Biochemist: The target is a UPF0033 domain-containing protein from Alphaproteobacteria, possibly just one domain of it: MIRPKLTALTMIMTADVELNLTGMKCPLPVLKARRQINQMAPRSVLKVTADDPAAPLDFEHFCHTGGHDLLSSTEQAGTFTFHIAKSPN

The starting binder is a nanobody: QVQLVETGGGLVQPGGSLKLSCAASGSLGDDVVMGWYRQAPGKQRELVATMYGSSPRISEDSVKGRFTISRDNAKNTVYLQMNSLKPEDTAVYYCNADVFDENGEEYWGQGTQVTVSS

Here is the predicted structure of the unmutated complex.
Amino acid sequence: MIRPKLTALTMIMTADVELNLTGMKCPLPVLKARRQINQMAPRSVLKVTADDPAAPLDFEHFCHTGGHDLLSSTEQAGTFTFHIAKSPN
Amino acid sequence: QVQLVETGGGLVQPGGSLKLSCAASGSLGDDVVMGWYRQAPGKQRELVATMYGSSPRISEDSVKGRFTISRDNAKNTVYLQMNSLKPEDTAVYYCNADVFDENGEEYWGQGTQVTVSS
């Protein structure tokens, strides 16, 4: 049996659900993300894309208060990408 | 419990205007974002405009300067005034109300077709 090998250059963070929330301003990005994550299985991963300048702080707060893990927070050209693992509970 | 009813869609020539209305059948409370989304054939639904309280926002760059969102608080109604319509504006337009509560209540209208064609 031969298992395909993924190189480091082809490994990316994966998500179970993706949300594109660009064009939205506070409070919509967190509201939409909360609704989505409530429908997801525990420990599953939500990828969020947003361009509200407040998004990094808002999603840090969202994860802290909801018990979710903010796995990554990156920015490119004014667009932020977050990967959020839903609370185990 | 709350129903959103859209009106005002139709067929219009390029350069024309339409005014969409969205009436809520009951109280949505004070903490609600009402808005308009659109979905063209084969594309994902996209946010066009929002009204949070008395604060309007046009979210889609291609419609800025042409579309205006307004609200009549006495009638629980939001409007989308669409001017200088282009064929690319052809889509089903949906009203949405996104209410702040613990269960994440969200309401959608049935959609109204806007077709811009010669």

Where do they meet?

Structural biologist: On a target loop bearing Gly23, Met24, Lys25 and Pro27, and a helical surface with hydrophobic Leu28 and Leu31 beside positive Lys32 and Arg35. Numbering is sequential along each chain, without an antibody scheme. The binder's Val33, Leu47, Tyr52 and Phe100 cover the hydrophobic part, while its Asp98 and Glu106 form salt bridges with target Lys32 and Arg35. All structures and binding outcomes here are computed, and none is measured.

Biochemist: With the starting design as the incumbent, what does Asp98→Ile in CDR3 do?

Structural biologist: It is predicted to impair binding, so the incumbent stays. Asp98 touches target Leu31 and pairs with Lys32 and Arg35. Isoleucine might suit the leucine but cannot balance those charges, which probably explains why the variant has no reliable pose.

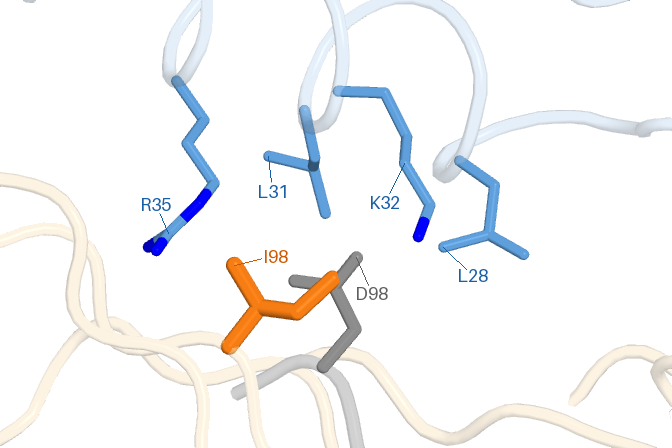
Binder Asp98→Ile near target Leu28, Leu31, Lys32 and Arg35, with the old side chain gray, the new orange and the target blue. Throughout, dashed lines are the polar contacts of just the one model drawn; only those that persist from model to model count as bonds in the text.

Biochemist: What about Ser59→Lys + Glu106→Asp?

Structural biologist: That comes out behind in the prediction, without a dependable pose, and is dropped. Ser59, in CDR2, grazes target Gly23, and lysine adds bulk and charge near an already positive surface. In CDR3, aspartate may be too short for Glu106's salt bridges. Either could be responsible.

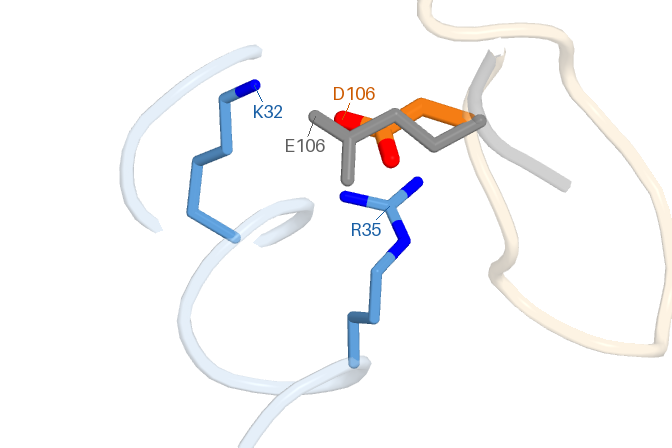
Binder Glu106→Asp beside target Lys32 and Arg35.

Biochemist: And Ser55→Arg + Glu106→Val?

Structural biologist: The pair is predicted to improve binding and becomes the incumbent. Position 55 in CDR2 makes no lasting contact either way, and Val106 gives up the salt bridges, merely brushing target Arg35. The binder shifts, however: its Asp31 and Asp61 pair with target Arg34 and Lys25 respectively, and its Tyr52 reaches target Leu31. These gains may outweigh the losses.

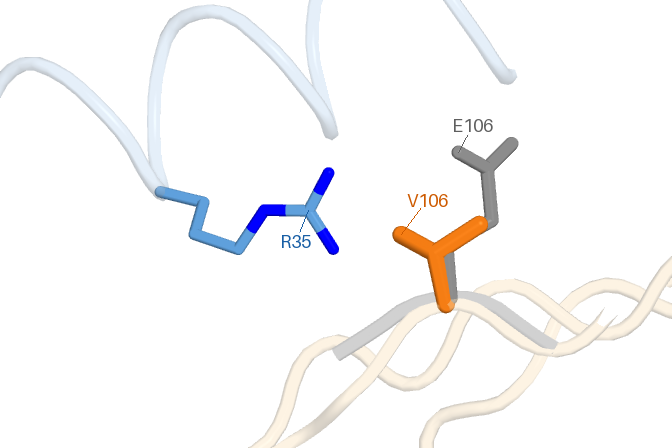
Binder Glu106→Val beside target Arg35.

Biochemist: How does Tyr52→Arg + Phe100→Tyr fare?

Structural biologist: It falls far behind in the prediction, with no trustworthy pose, and is discarded. Tyr52 in CDR2 lies against target Pro27 and Leu31, and Phe100 in CDR3 against Leu28, Leu31, Lys32 and Arg35. Both replacements add polarity at a hydrophobic patch, a plausible cost that I cannot divide between them.

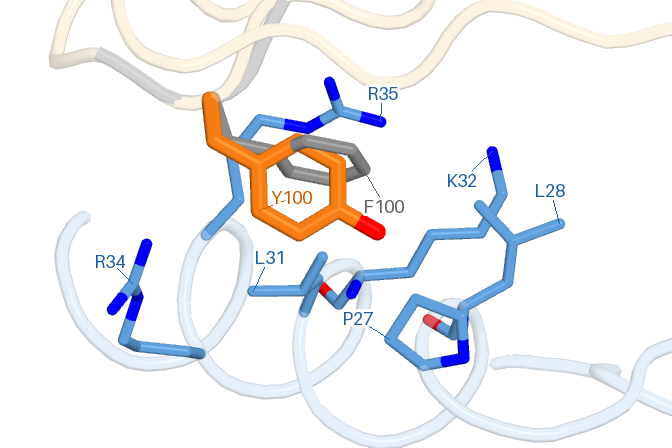
Binder Phe100→Tyr among target Pro27, Leu28, Leu31, Lys32, Arg34 and Arg35.

Biochemist: What happens with Phe100→Val + Val106→Glu?

Structural biologist: This variant comes out ahead in the prediction and takes over as incumbent. The smaller Val100 touches just target Pro27, while Glu106 recovers its salt bridges to Lys32 and Arg35. The pose moves again, losing the binder's Asp31 and Asp61 pairings but restoring its Tyr37 hydrogen bond to target Lys32. Better charge pairing or reduced bulk could each contribute.

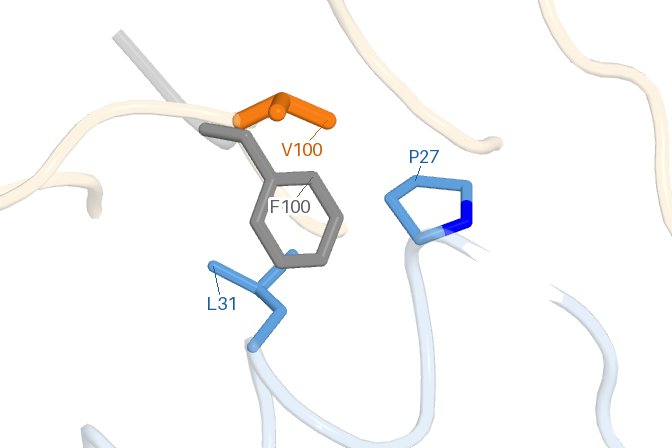
Binder Phe100→Val near target Pro27 and Leu31.

Biochemist: And Asp31→Asn + Val99→Ser?

Structural biologist: Predicted binding is essentially unchanged, so the incumbent stands. Position 31 in CDR1 has no stable contact before or after. In CDR3, Val99 skims target Leu31 and Arg35, whereas Ser99 hydrogen-bonds to Arg35 through its backbone. Neighbouring backbone bonds also appear, but binder Asp98 leaves target Leu28. Extra hydrogen bonds need not bring a net gain.

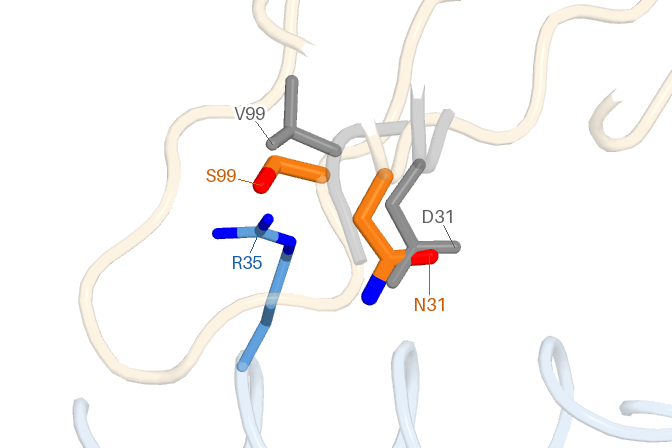
Binder Val99→Ser and Asp31→Asn, with target Arg35.

Biochemist: What does Val33→Ile + Val99→Phe give?

Structural biologist: It is predicted to improve binding, and both replacements are kept. In CDR1, Val33 touches target Pro27 and Leu28, while the longer Ile33 meets Leu28 and Lys32. Phe99 only grazes target Arg35. The binder's Thr50 and Tyr52 also close onto target Leu28, and its Leu47 onto Gly23, although its Tyr37 loses the hydrogen bond. Snugger packing around Leu28 is a likely reason, with neither replacement isolated.

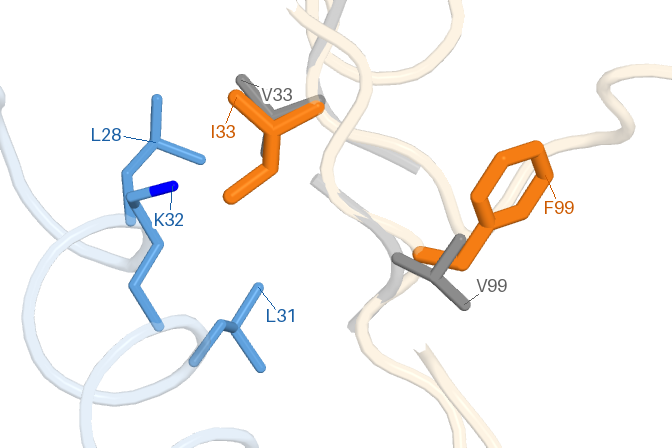
Binder Val33→Ile and Val99→Phe, with target Leu28, Leu31 and Lys32.

Biochemist: How about Tyr52→Ser + Asp98→Asn?

Structural biologist: That is predicted to impair binding severely and is not kept. No credible pose remains. Serine is too small to cover target Pro27, Leu28 and Leu31 as Tyr52 does, and asparagine has aspartate's shape without the charge for Lys32 and Arg35. Both the hydrophobic and the ionic contacts probably suffer.

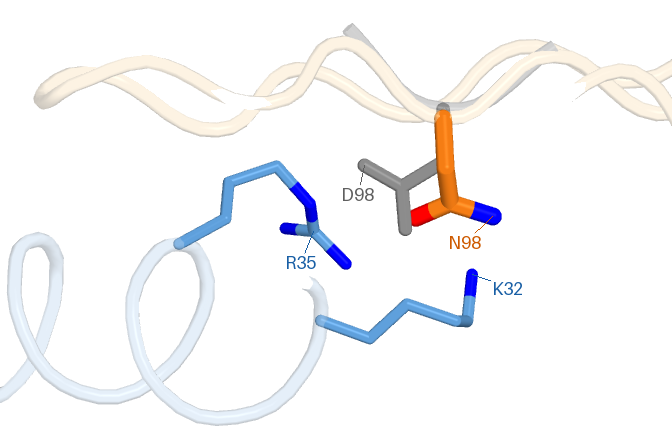
Binder Asp98→Asn beside target Lys32 and Arg35.

Biochemist: And Tyr52→Phe + Gly104→Gln?

Structural biologist: It comes out far behind in the prediction, leaving the incumbent in place. Of the tyrosine's partners, Phe52 keeps only target Pro27. In CDR3, Gly104's backbone bond to target Gln39 gives way to one from Gln104 to Arg35, with packing against Arg34. The binder shifts, and its Thr50 leaves target Leu28. The missing hydroxyl or the added side chain may unsettle the fit.

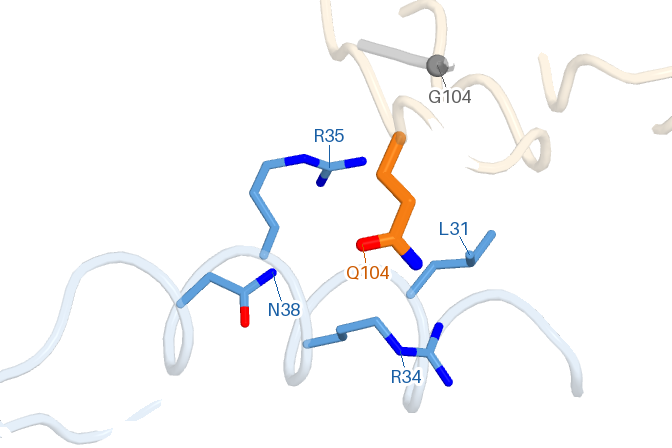
Binder Gly104→Gln near target Leu31, Arg34, Arg35 and Asn38.

Biochemist: What about Tyr52→Gly + Ser59→Arg?

Structural biologist: The pair is predicted to impair binding greatly, leaves the pose uncertain, and is set aside. Glycine removes the ring covering the target's hydrophobic patch. Ser59 now sits against target Gly23 and hydrogen-bonds to its backbone, a close approach that probably suits arginine poorly.

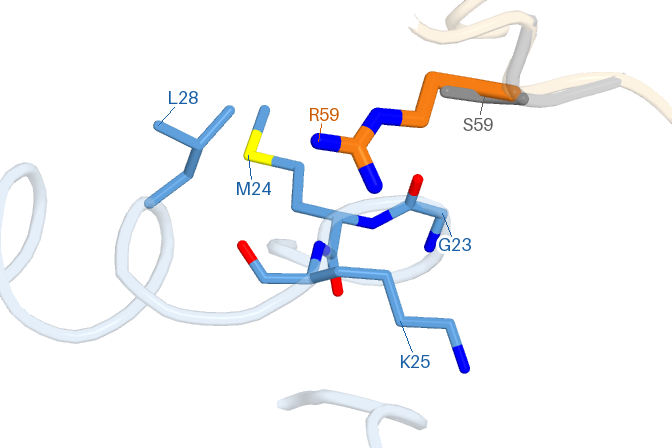
Binder Ser59→Arg near target Gly23, Met24, Lys25 and Leu28.

Biochemist: And Tyr52→Phe + Ser59→Glu?

Structural biologist: This variant comes out behind in the prediction, so the incumbent remains. Phe52 retains only target Leu31, and Glu59 loses serine's hydrogen bond, lightly touching Gly23 and Leu28. Binder Arg57 gains bonds to the target backbone at Lys25 and Cys26, but binder Thr50 leaves Leu28. Again phenylalanine covers less than tyrosine, though the accompanying replacement could be the cause.

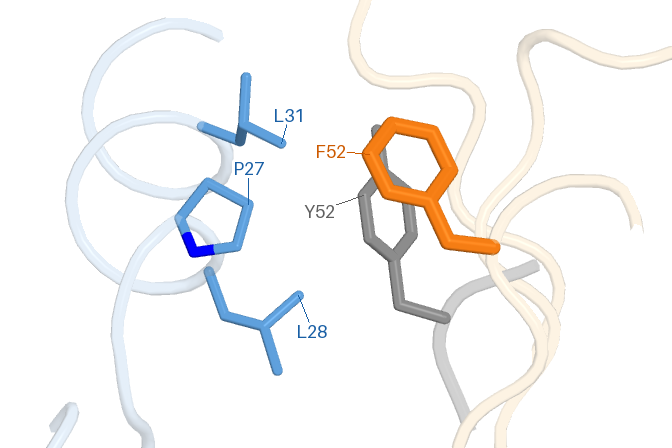
Binder Tyr52→Phe beside target Pro27, Leu28 and Leu31.

Biochemist: What does Tyr52→Arg + Gly104→Val do?

Structural biologist: It is predicted to impair binding and is not carried forward. Arg52 hardly reaches target Pro27 and abandons both leucines, while Val104's backbone bonds to target Arg35 instead of Gln39. The pose shifts much as it does with Gln104, suggesting that a side chain there may help displace the binder.

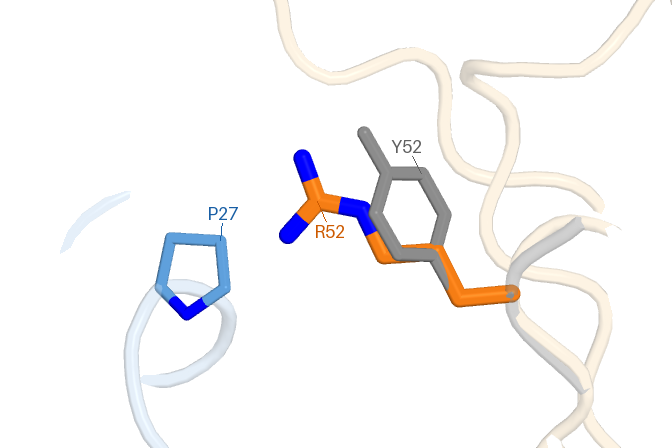
Binder Tyr52→Arg beside target Pro27.

Biochemist: How does Thr50→Ser + Glu106→Trp turn out?

Structural biologist: Far behind in the prediction, with no convincing pose, so it is dropped. In CDR2, serine lacks a methyl group that may help Thr50 pack against target Leu28. Tryptophan forfeits the salt bridges to Lys32 and Arg35, but so does valine in a variant that comes out ahead. Bulk, the different pose or the Thr50 replacement may therefore matter too.

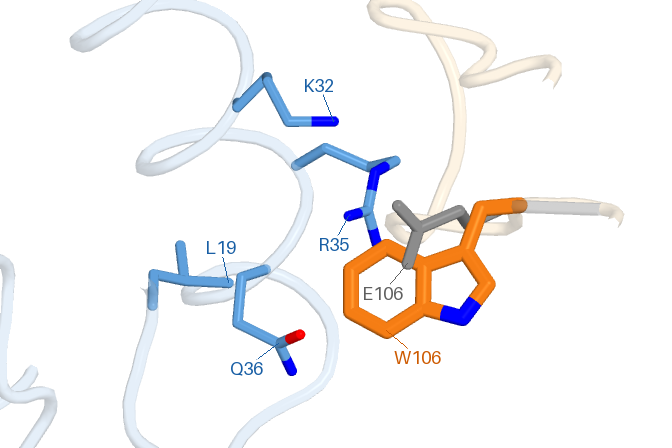
Binder Glu106→Trp near target Leu19, Lys32, Arg35 and Gln36.

Biochemist: And Asp31→Asn + Arg57→Ala?

Structural biologist: This is predicted to improve binding and becomes the incumbent. Position 31 still makes no steady contact. Arg57, in CDR2, hydrogen-bonds to the backbone of target Gly23 but also presses against the like-charged Lys25, and alanine does neither. Relieving that repulsion plausibly outweighs the lost bond, although Asn31 may contribute.

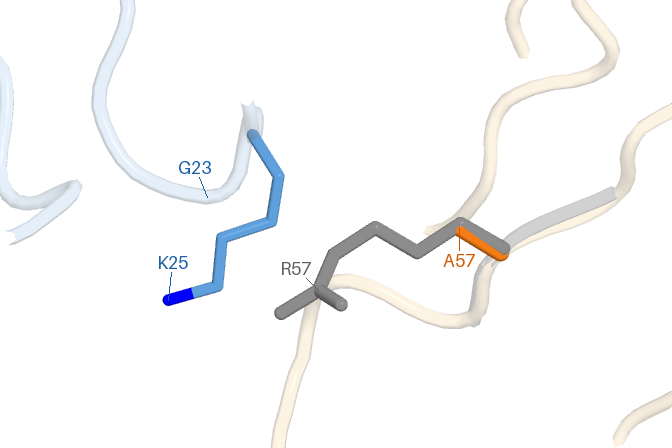
Binder Arg57→Ala near target Gly23 and Lys25.

Biochemist: What about Ile58→Leu + Phe99→Val?

Structural biologist: It comes out behind in the prediction and is discarded. Position 58 in CDR2 stays clear of the target, and either residue at 99 only skims target Arg35, so their own contacts do not explain it. Binder Ser59 does lose its bond to target Gly23, hinting at an indirect effect on loop shape.

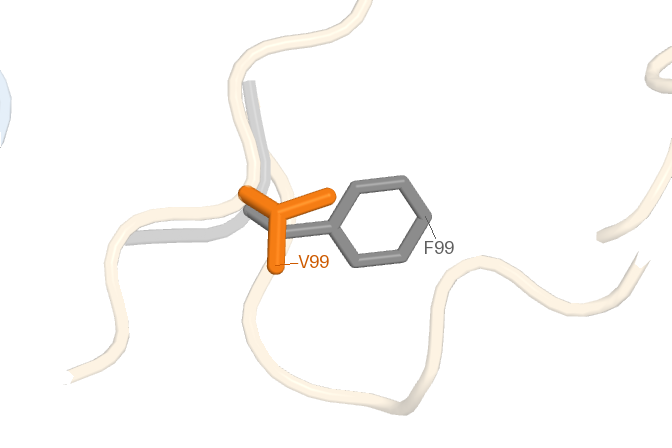
Binder Phe99→Val, with no target residue near enough to draw.

Biochemist: And Glu105→Asp in CDR3?

Structural biologist: That replacement is predicted to improve binding and joins the incumbent. Glu105 brushes target Arg35, and the shorter Asp105 brushes Arg35 and Gln39, keeping a negative charge near the positive helix. The gain belongs to this replacement, but such faint contacts hardly explain it.

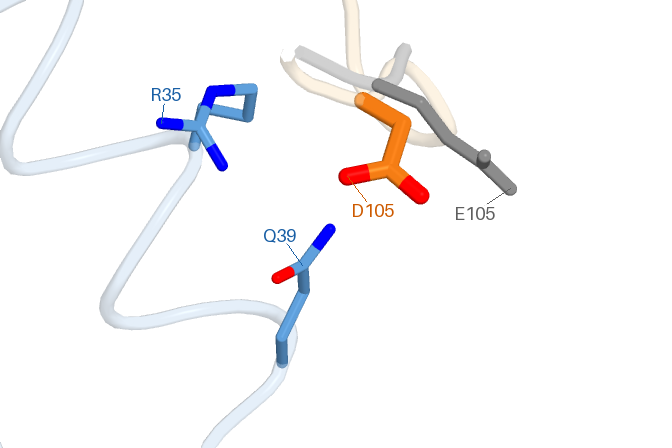
Binder Glu105→Asp near target Arg35 and Gln39.

Biochemist: What happens with Ser59→Thr?

Structural biologist: It is predicted to impair binding, so serine stays. Threonine keeps a hydroxyl yet loses both the hydrogen bond and the packing with target Gly23. Binder Arg55 reaches target Pro27, but the binder's Thr50 and Val100 let go of target Leu28 and Lys32. Even one extra methyl seems too much here.

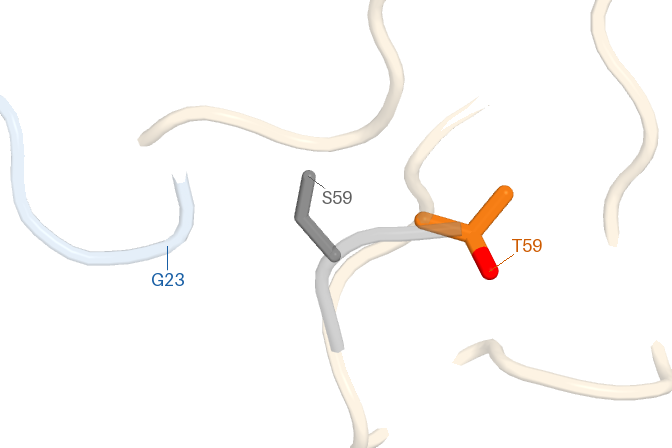
Binder Ser59→Thr beside target Gly23.

Biochemist: Which design is best overall?

Structural biologist: The one carrying Asp31→Asn + Val33→Ile + Ser55→Arg + Arg57→Ala + Val99→Phe + Phe100→Val + Glu105→Asp. It comes out far ahead of the start in the prediction, with a confidently modelled interface.

Its sequence is: QVQLVETGGGLVQPGGSLKLSCAASGSLGDNVIMGWYRQAPGKQRELVATMYGSRPAISEDSVKGRFTISRDNAKNTVYLQMNSLKPEDTAVYYCNADFVDENGDEYWGQGTQVTVSS

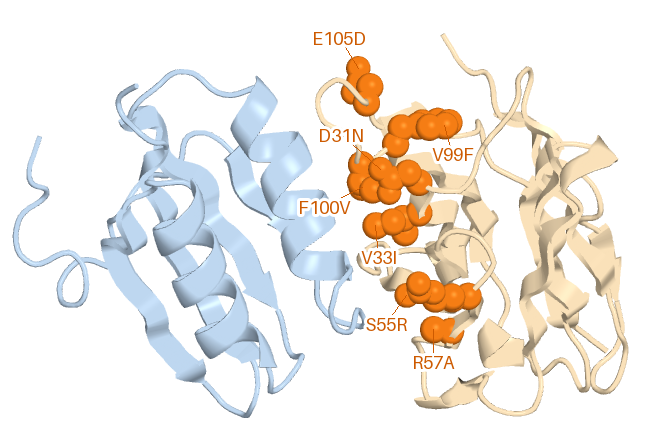
The whole final complex, with the target pale blue, the binder pale orange and the side chains that differ from the start as orange spheres.

Biochemist: So what does this target want from a binder?

Structural biologist: The predictions favor close hydrophobic packing flanked by negative charge. The binder's Ile33, Thr50, Tyr52 and Val100 together cover target Pro27, Leu28, Leu31 and the stem of Lys32, while framework Leu47 meets target Gly23 and Met24. Tyrosine looks best at 52, though it is never replaced alone. Facing target Lys32 and Arg35, they favor aspartate at binder position 98 and, less strictly, glutamate at 106, with aspartate nearby at 105.

At the edges they favor small residues: binder Ser59 bonding to the backbone of target Gly23, and probably Gly104 bonding to target Gln39. They argue against removing Asp98's charge, enlarging Ser59 or giving up Tyr52, and more tentatively against placing a positive side chain beside target Lys25.